The starting design is a nanobody that lies across a mostly helical face of a LysR family transcriptional regulator from Burkholderiales, touching it through CDR1 and a long CDR3. However plausible they look, all the structures and binding effects described here are computed predictions, not measurements.

Target sequence: MTTAPIPWHSRRYQRHGMLPQLVAFEAVVRLGSVTRAADALYMAQPTVSGHLRKLAEALGVRLFVMRGKHLVPTDAALALLTAANEVFDALDRCEQVLATLRGGTRADARLACRPDAIGAAGAA

Starting nanobody: EVQLQASGGGFVQPGGSLRLSCAASGYTLSLIDMGWFRQAPGKEREFVSAITASPSGRTYYADSVKGRFTISRDNSKNTVYLQMNSLRAEDTATYYCAPWNRRYYDDSETSYYYWGQGTQVTVSS

Folding the sequences together gives this model.
């Protein structure tokens, strides 16, 4: 059944480049540091911070809090991470197919041979 | 301050069993992909097992523990468990629970320091 999307959902996605923001967000959660995430993504640190701010504003949640000297993800951030990883997994699967269609025959080691340690999960 | 706490470790003979628990305060574990990791002295951290957020709750295991370990979640207690059966000396390690990033499950650069101290499992005769 096709229904009109809730207007607030549509405006949120249209107003913001959400995918780059999710990339920065995932790196900050994974690496525990804006500085380390910036280095890993080849971005300036203020650019990463800007992505986090815009993402939090677009979603209407706080993603991180300071606990002492540590940047700690919130409950909302950890739930968002789960969703972000599903999005990235879908894009990676699609990229593997697109690589094959471009005439590339090399299997993408990041996807096709992943994860020998948890092989059943990789079959999906 | 630590929001996740692994517990339930101890000394056990080979072939024995232990159940580890990962409890949270301030986090709703049913919304989070969660993993168990371990690190033996002088070795790199390694992935042990994971369970995805509810409702899917898919489970994943490293080959070295498949068939012997079972991960589960009790949402009413906001707790994730690792049931370890048929324990072997090579299972001796400090075990940690943390949010799991499926795309980087074996990434040694993943920071675990905000996830708390682990629980020691020692398997010896």
């Amino acid at each position: 059944m096709t229904t009109a999307p809730i207007p607030w959902h549509s405006r949120r996605y249209q107003r913001h480049g959400m995918l780059p923001q999710l990339v920065a967000f995932e790196a900050v959660v994974r690496l525990g540091s804006v500085t380390r995430a910036a280095d890993a993504l080849y971005m300036a640190q203020p650019t990463v911070s800007g992505h986090l701010r815009k993402l939090a504003e677009a979603l209407g949640v706080r993603l991180f809090v300071m606990r002492g000297k540590h940047l700690v993800p919130t409950d909302a951030a950890l739930a968002l991470l789960t969703a972000a990883n599903e999005v990235f997994d879908a894009l990676d699967r699609c990229e593997q197919v697109l690589a094959t269609l471009r005439g590339g025959t090399r299997a993408d080691a990041r996807l096709a041979c992943r994860p020998d340690a948890i092989g059943a999960a990789g079959a999906a | 301050e630590v929001q996740l706490q692994a517990s339930g470790g101890g000394f056990v003979q080979p072939g024995g069993s232990l159940r580890l628990s990962c409890a949270a305060s301030g986090y709703t574990l049913s919304l989070i992909d969660m993993g168990w990791f371990r690190q033996a002295p002088g070795k790199e951290r390694e992935f042990v097992s994971a369970i995805t957020a509810s409702p899917s709750g898919r489970t994943y295991y490293a080959d070295s523990v498949k068939g012997r370990f079972t991960i589960s979640r009790d949402n009413s207690k906001n707790t994730v468990y690792l049931q370890m059966n048929s324990l072997r000396a090579e299972d001796t390690a400090t075990y940690y629970c943390a949010p799991w990033n499926r795309r980087y499950y074996d990434d040694s650069e993943t920071s675990y320091y905000y996830w708390g101290q682990g629980t020691q499992v020692t398997v010896s005769s």

In CDR1, Tyr27 and Ile32 rest against target Leu78, while Thr28 hydrogen-bonds to target Asp75. In CDR3, Arg102 and Arg103 pair with an acidic patch formed by target Asp89 and Asp92, and the later part of the loop wraps around target Arg30. Throughout, residues belong to the binder unless marked as the target's.

## Trial 1: Asn101Phe

Asn101Phe is predicted to be beneficial and is carried forward. The asparagine hydrogen-bonds to target Glu26 and Asn85, whereas the phenylalanine lies against target Val29, Arg30 and Leu81. Covering this largely nonpolar surface is probably worth more than the lost hydrogen bonds. The pose also shifts, bringing binder Leu31 onto target Asp75 and Leu78.

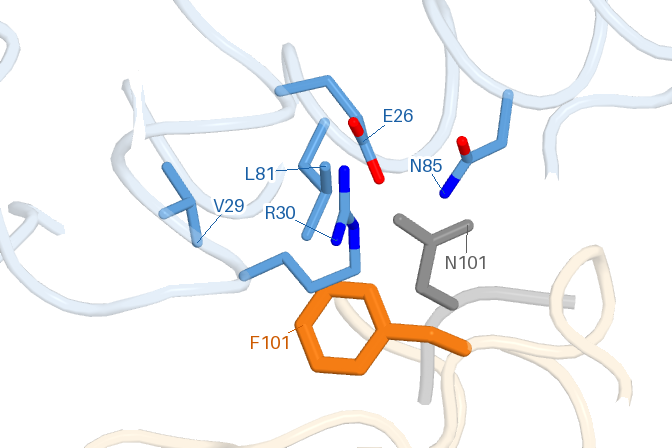
Asn101Phe near target Glu26, Val29, Arg30, Leu81 and Asn85, with the old side chain gray, the new one orange and target residues blue. In every panel, a dashed line is a polar contact in that particular model; only those that persist from model to model count as bonds in the text.

## Trial 2: Tyr113Gln

Tyr113Gln is predicted to be neutral and is not kept. A ring contact with target His70 gives way to a hydrogen bond to the backbone of target Leu71. As the binder shifts, it gains salt bridges to target Glu86 but loses the packing of its own Leu31, so the changes may cancel.

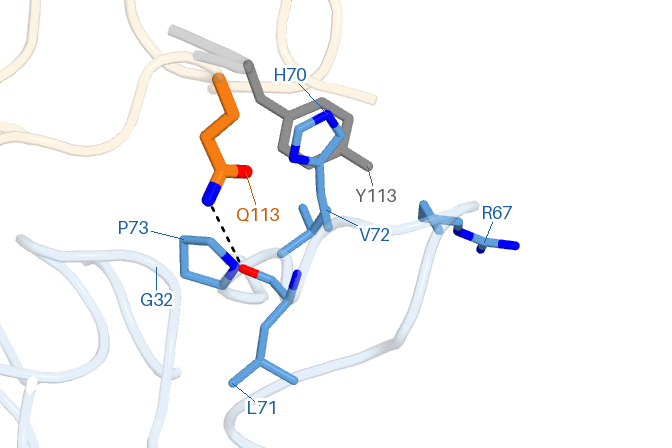
Tyr113Gln beside target His70, Leu71 and Val72.

## Trial 3: Leu31Ile + Pro55Ser + Ser56Gly + Glu109Gly

Leu31Ile + Pro55Ser + Ser56Gly + Glu109Gly gives a poorer predicted binder. Ile31 keeps the leucine's contacts and adds target Ala79, positions 55 and 56 have no lasting contact before or after, and Glu109 gives up only a glancing one. The contacts do not explain the result, though losing a proline and adding glycines could loosen the loops.

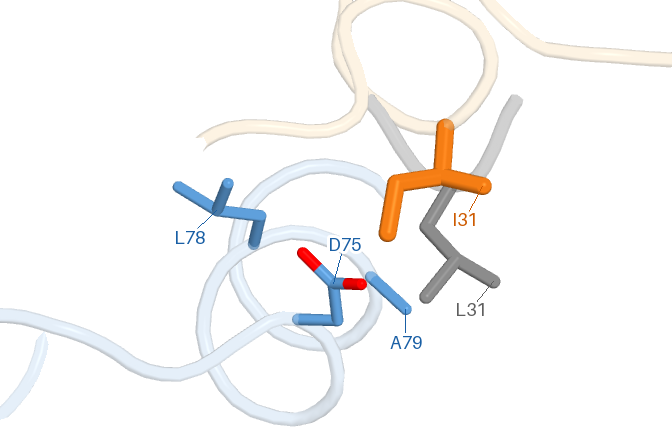
Leu31Ile beside target Asp75, Leu78 and Ala79.

## Trial 4: Tyr27Val

Tyr27Val is expected to hurt. The tyrosine spans target Val72, Pro73 and Leu78, while valine reaches only the last of these. A short, beta-branched side chain may fill this space poorly.

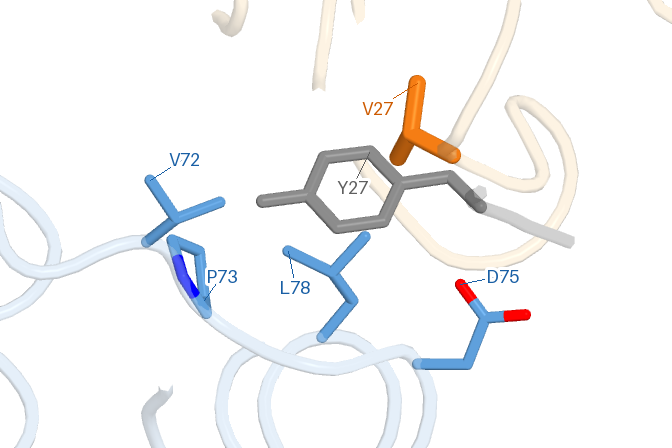
Tyr27Val with target Val72, Pro73, Asp75 and Leu78.

## Trial 5: Tyr27Phe + Leu31Tyr + Arg102Lys + Arg103Gly

With Tyr27Phe + Leu31Tyr + Arg102Lys + Arg103Gly, the nanobody is predicted to bind far more weakly and cannot be placed reliably. Glycine cannot replace Arg103's contact with target Phe88 or its salt bridge to target Asp92, and Tyr31 may crowd the helix beneath it. No single substitution can be blamed.

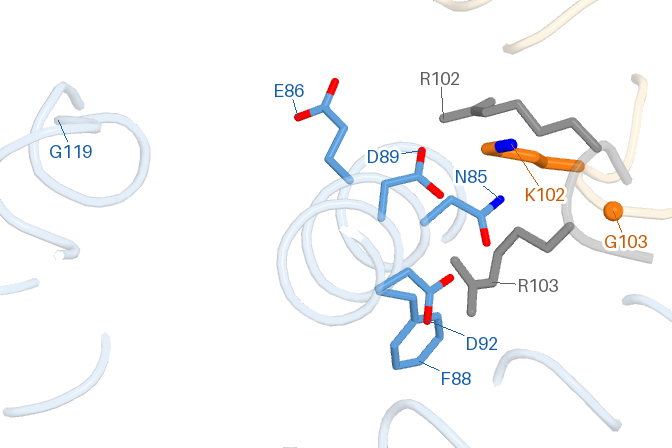
Arg102Lys + Arg103Gly near target Phe88, Asp89 and Asp92.

## Trial 6: Thr110Ile

Thr110Ile is expected to help, and it joins Phe101 in the best design so far. Threonine only grazes target Arg30, but isoleucine settles against it, and the Glu109 backbone and Tyr114 also engage that residue as the pose adjusts. An arginine has a hydrocarbon stem below its charged tip, which plausibly suits a nonpolar neighbour.

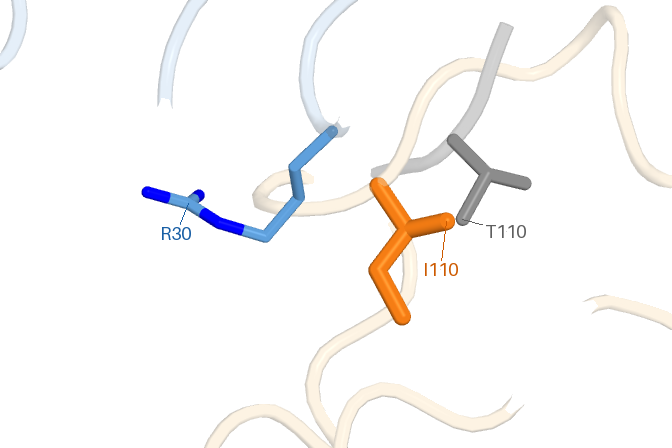
Thr110Ile next to target Arg30.

## Trial 7: Tyr105Phe

Tyr105Phe leaves predicted binding about the same and is not adopted. Neither ring holds a steady contact with the target, so the hydroxyl seems to matter little.

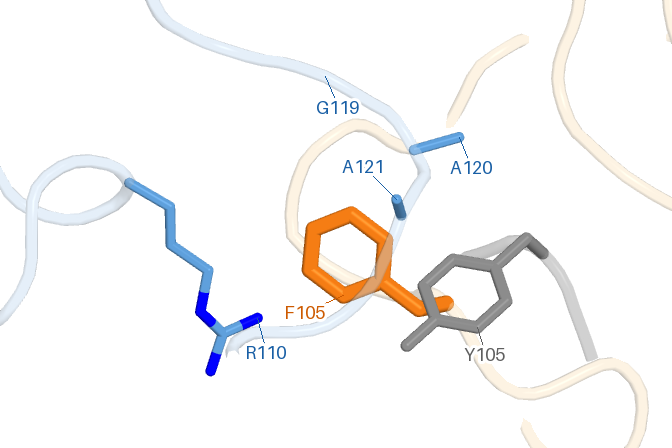
Tyr105Phe with target Gly119, Ala120 and Ala121.

## Trial 8: Tyr27Arg + Tyr104Phe + Glu109Thr + Tyr113Leu

Tyr27Arg + Tyr104Phe + Glu109Thr + Tyr113Leu is predicted to be strongly deleterious. Judging from the earlier pose, it puts a charge beside target Leu78, removes a hydroxyl near target Arg30, and takes a ring away from target His70 and Val72. The variant has no dependable pose of its own, and these possible costs cannot be separated.

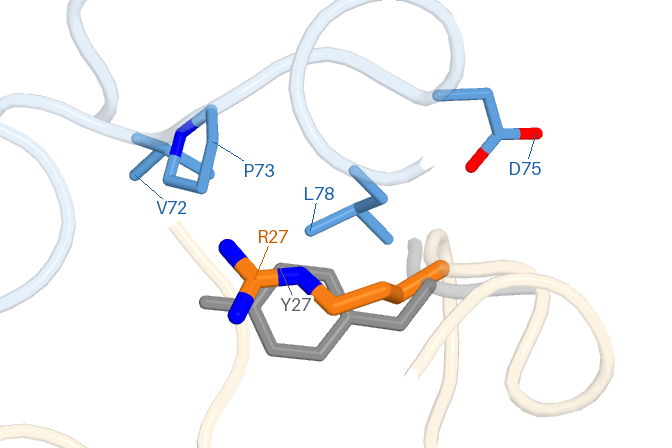
Tyr27Arg laid onto the earlier design's pose, near target Val72, Pro73 and Leu78.

## Trial 9: Tyr104Asp

Tyr104Asp is expected to make little difference, and the tyrosine stays. Its hydrogen bond and packing with target Arg30 disappear, and the aspartate finds no stable partner. New contacts in the shifted pose, including a salt bridge from Arg58 to target Glu86, may compensate.

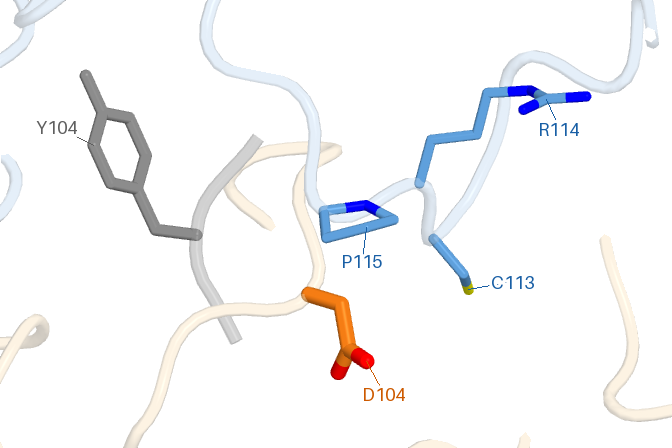
Tyr104Asp near target Cys113, Arg114 and Pro115, with the old binder laid onto the new pose.

## Trial 10: Tyr27Leu + Arg58Thr + Tyr112Glu + Tyr113Gln

Tyr27Leu + Arg58Thr + Tyr112Glu + Tyr113Gln is predicted to bind more tightly and becomes the best design so far. Where Tyr112 only brushes target His70, Glu112 forms a salt bridge with target Arg36. Gln113 stays against target His70 and hydrogen-bonds to the backbone of target Leu71. Leu27 preserves the contact with target Leu78, and position 58 has no steady partner either way.

Some contacts go, including the Thr28 backbone hydrogen bond to target Asp75. The new salt bridge is an attractive explanation, particularly as Tyr113Gln alone is neutral in an earlier background, but no variant isolates it.

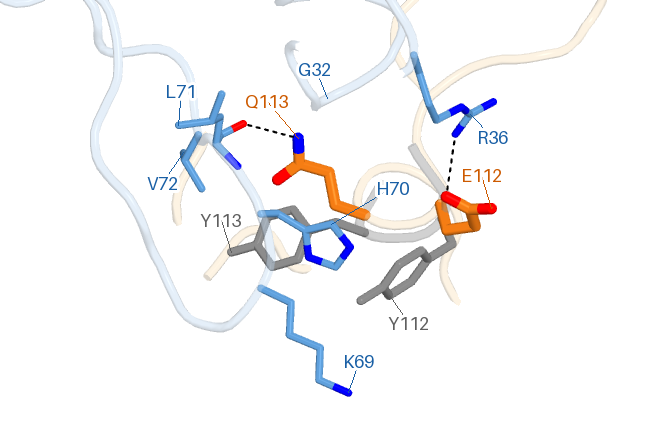
Tyr112Glu + Tyr113Gln with target Arg36, His70, Leu71 and Val72.

## Trial 11: Ser111Phe

Ser111Phe makes a far poorer predicted binder, with no trustworthy pose. The serine tucks against target Leu31 while its backbone hydrogen-bonds to that of target Arg30. Such a close approach probably leaves no room for a ring.

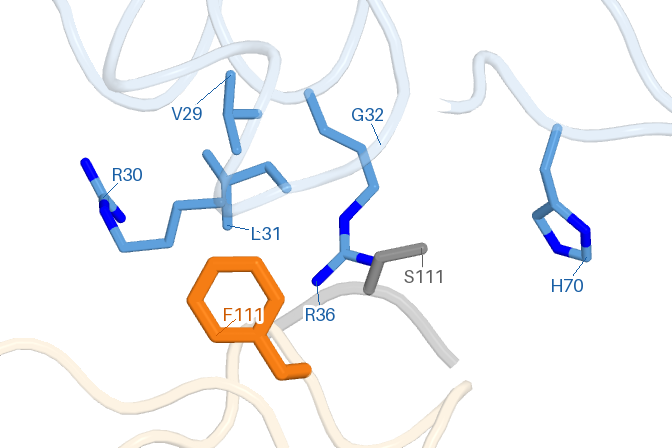
Ser111Phe laid onto the earlier design's pose, beside target Arg30, Leu31 and Arg36.

## Trial 12: Leu27Trp + Arg102Ser + Arg103Glu + Gln113Tyr

Leu27Trp + Arg102Ser + Arg103Glu + Gln113Tyr is expected to hurt badly, and the binder's placement becomes uncertain. The arginines that pair with target Asp89 and Asp92 are gone, and a glutamate would face that acidic patch. Repulsion is a likely cost, although the bulky Trp27 could also contribute.

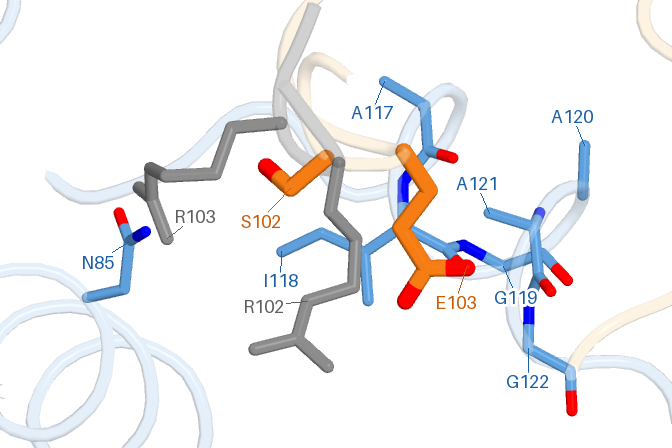
Arg102Ser + Arg103Glu laid onto the earlier design's pose, with target Asn85 and Ala117 through Gly122.

## Trial 13: Tyr105Phe

In the current background, Tyr105Phe is again predicted to be neutral and is left out. The tyrosine now touches target Ala120 and the phenylalanine does not, suggesting that this contact is worth little.

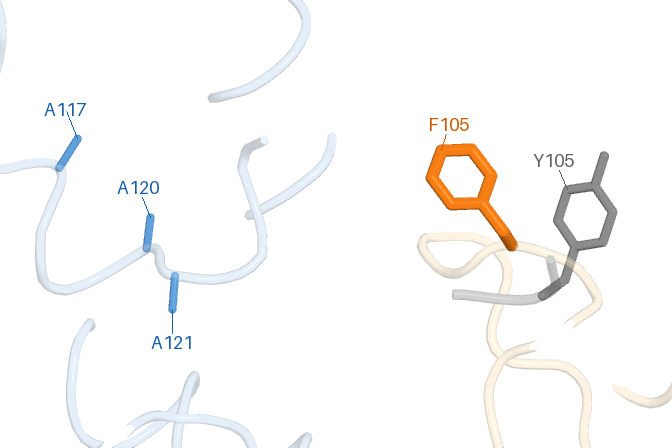
Tyr105Phe near target Ala117, Ala120 and Ala121.

## Trial 14: Ser111Leu

The Ser111Leu variant is predicted to bind much more weakly. As with phenylalanine, no convincing pose emerges. Both results suggest that bulk here, aromatic or aliphatic, prevents the close backbone pairing with target Arg30.

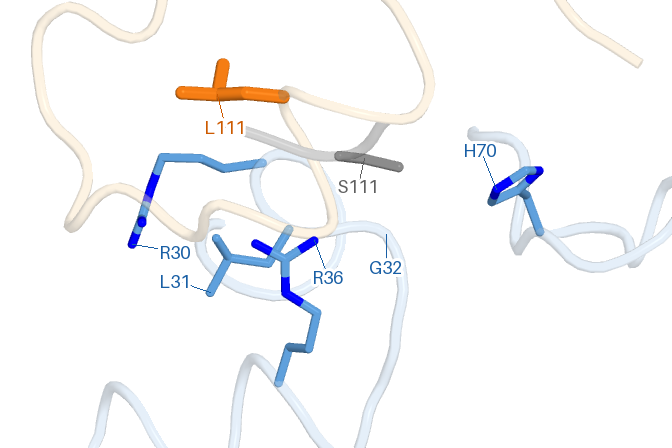
Ser111Leu laid onto the earlier design's pose, beside target Arg30, Leu31 and Gly32.

## Trial 15: Ile32Asp

Ile32Asp is predicted to be highly deleterious. The isoleucine sits on target Leu78 and Leu81, whereas the aspartate pairs with target Arg30 in a different pose altogether. Burying a carboxylate against leucines is costly, which probably drives the rearrangement, and the new salt bridge does not make up for it.

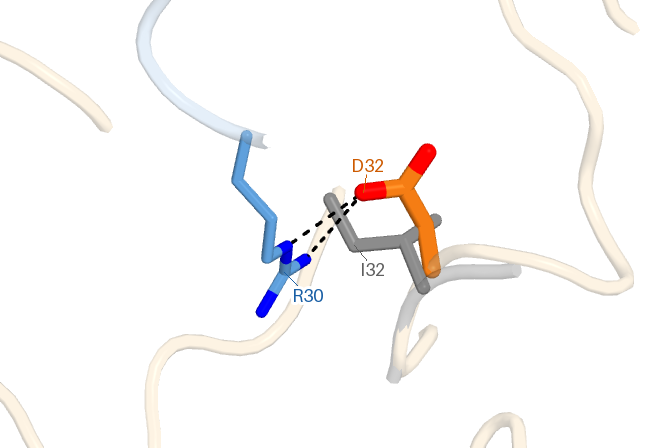
Ile32Asp and target Arg30, with the old binder laid onto the new pose.

## Trial 16: Phe101Met

Phe101Met yields a poorer predicted binder. Methionine keeps the contact with target Arg30 but loses target Val29, and contacts gained elsewhere do not offset the change. A flat, rigid ring seems to cover this site better than a flexible chain.

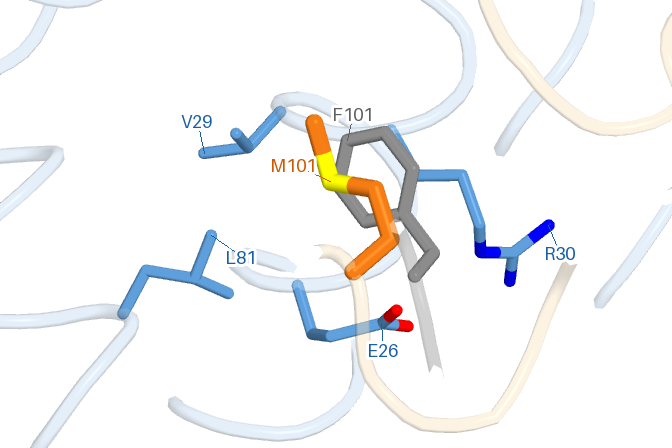
Phe101Met among target Glu26, Val29, Arg30 and Leu81.

## What this target wants

The best design overall carries Tyr27Leu + Arg58Thr + Asn101Phe + Thr110Ile + Tyr112Glu + Tyr113Gln. It is a far better predicted binder than the start, with a confidently modelled interface.

Final nanobody: EVQLQASGGGFVQPGGSLRLSCAASGLTLSLIDMGWFRQAPGKEREFVSAITASPSGTTYYADSVKGRFTISRDNSKNTVYLQMNSLRAEDTATYYCAPWFRRYYDDSEISEQYWGQGTQVTVSS

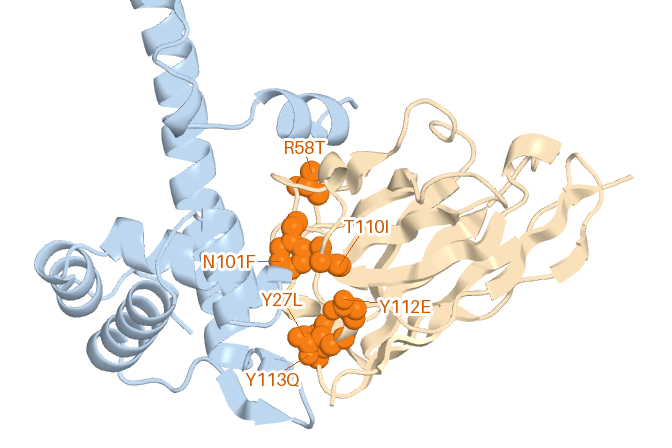
The final complex, with the target pale blue, the binder pale orange and side chains that differ from the start as orange spheres.

The predictions favor nonpolar cover for the patch around target Val29, Arg30, Leu78 and Leu81. An aromatic ring at binder position 101 and isoleucines at 32 and 110 are each supported by single substitutions, and leucines at 27 and 31 complete the surface. Position 111 is best kept small, so that its backbone can reach the target's.

Around this core, they favor complementary polar groups: arginines at 102 and 103 facing target Asp89 and Asp92, glutamates at 109 and 112 facing target Arg36, and Thr28 bonding to target Asp75. That advice rests only on modelled contacts and combined substitutions. Positions 104, 105 and 113 tolerate the single changes tried. The things to avoid are bulk at 111, an acid at 32, a short branched side chain at 27, a flexible replacement for the ring at 101 and, probably, loss of positive charge opposite the target's acidic patch.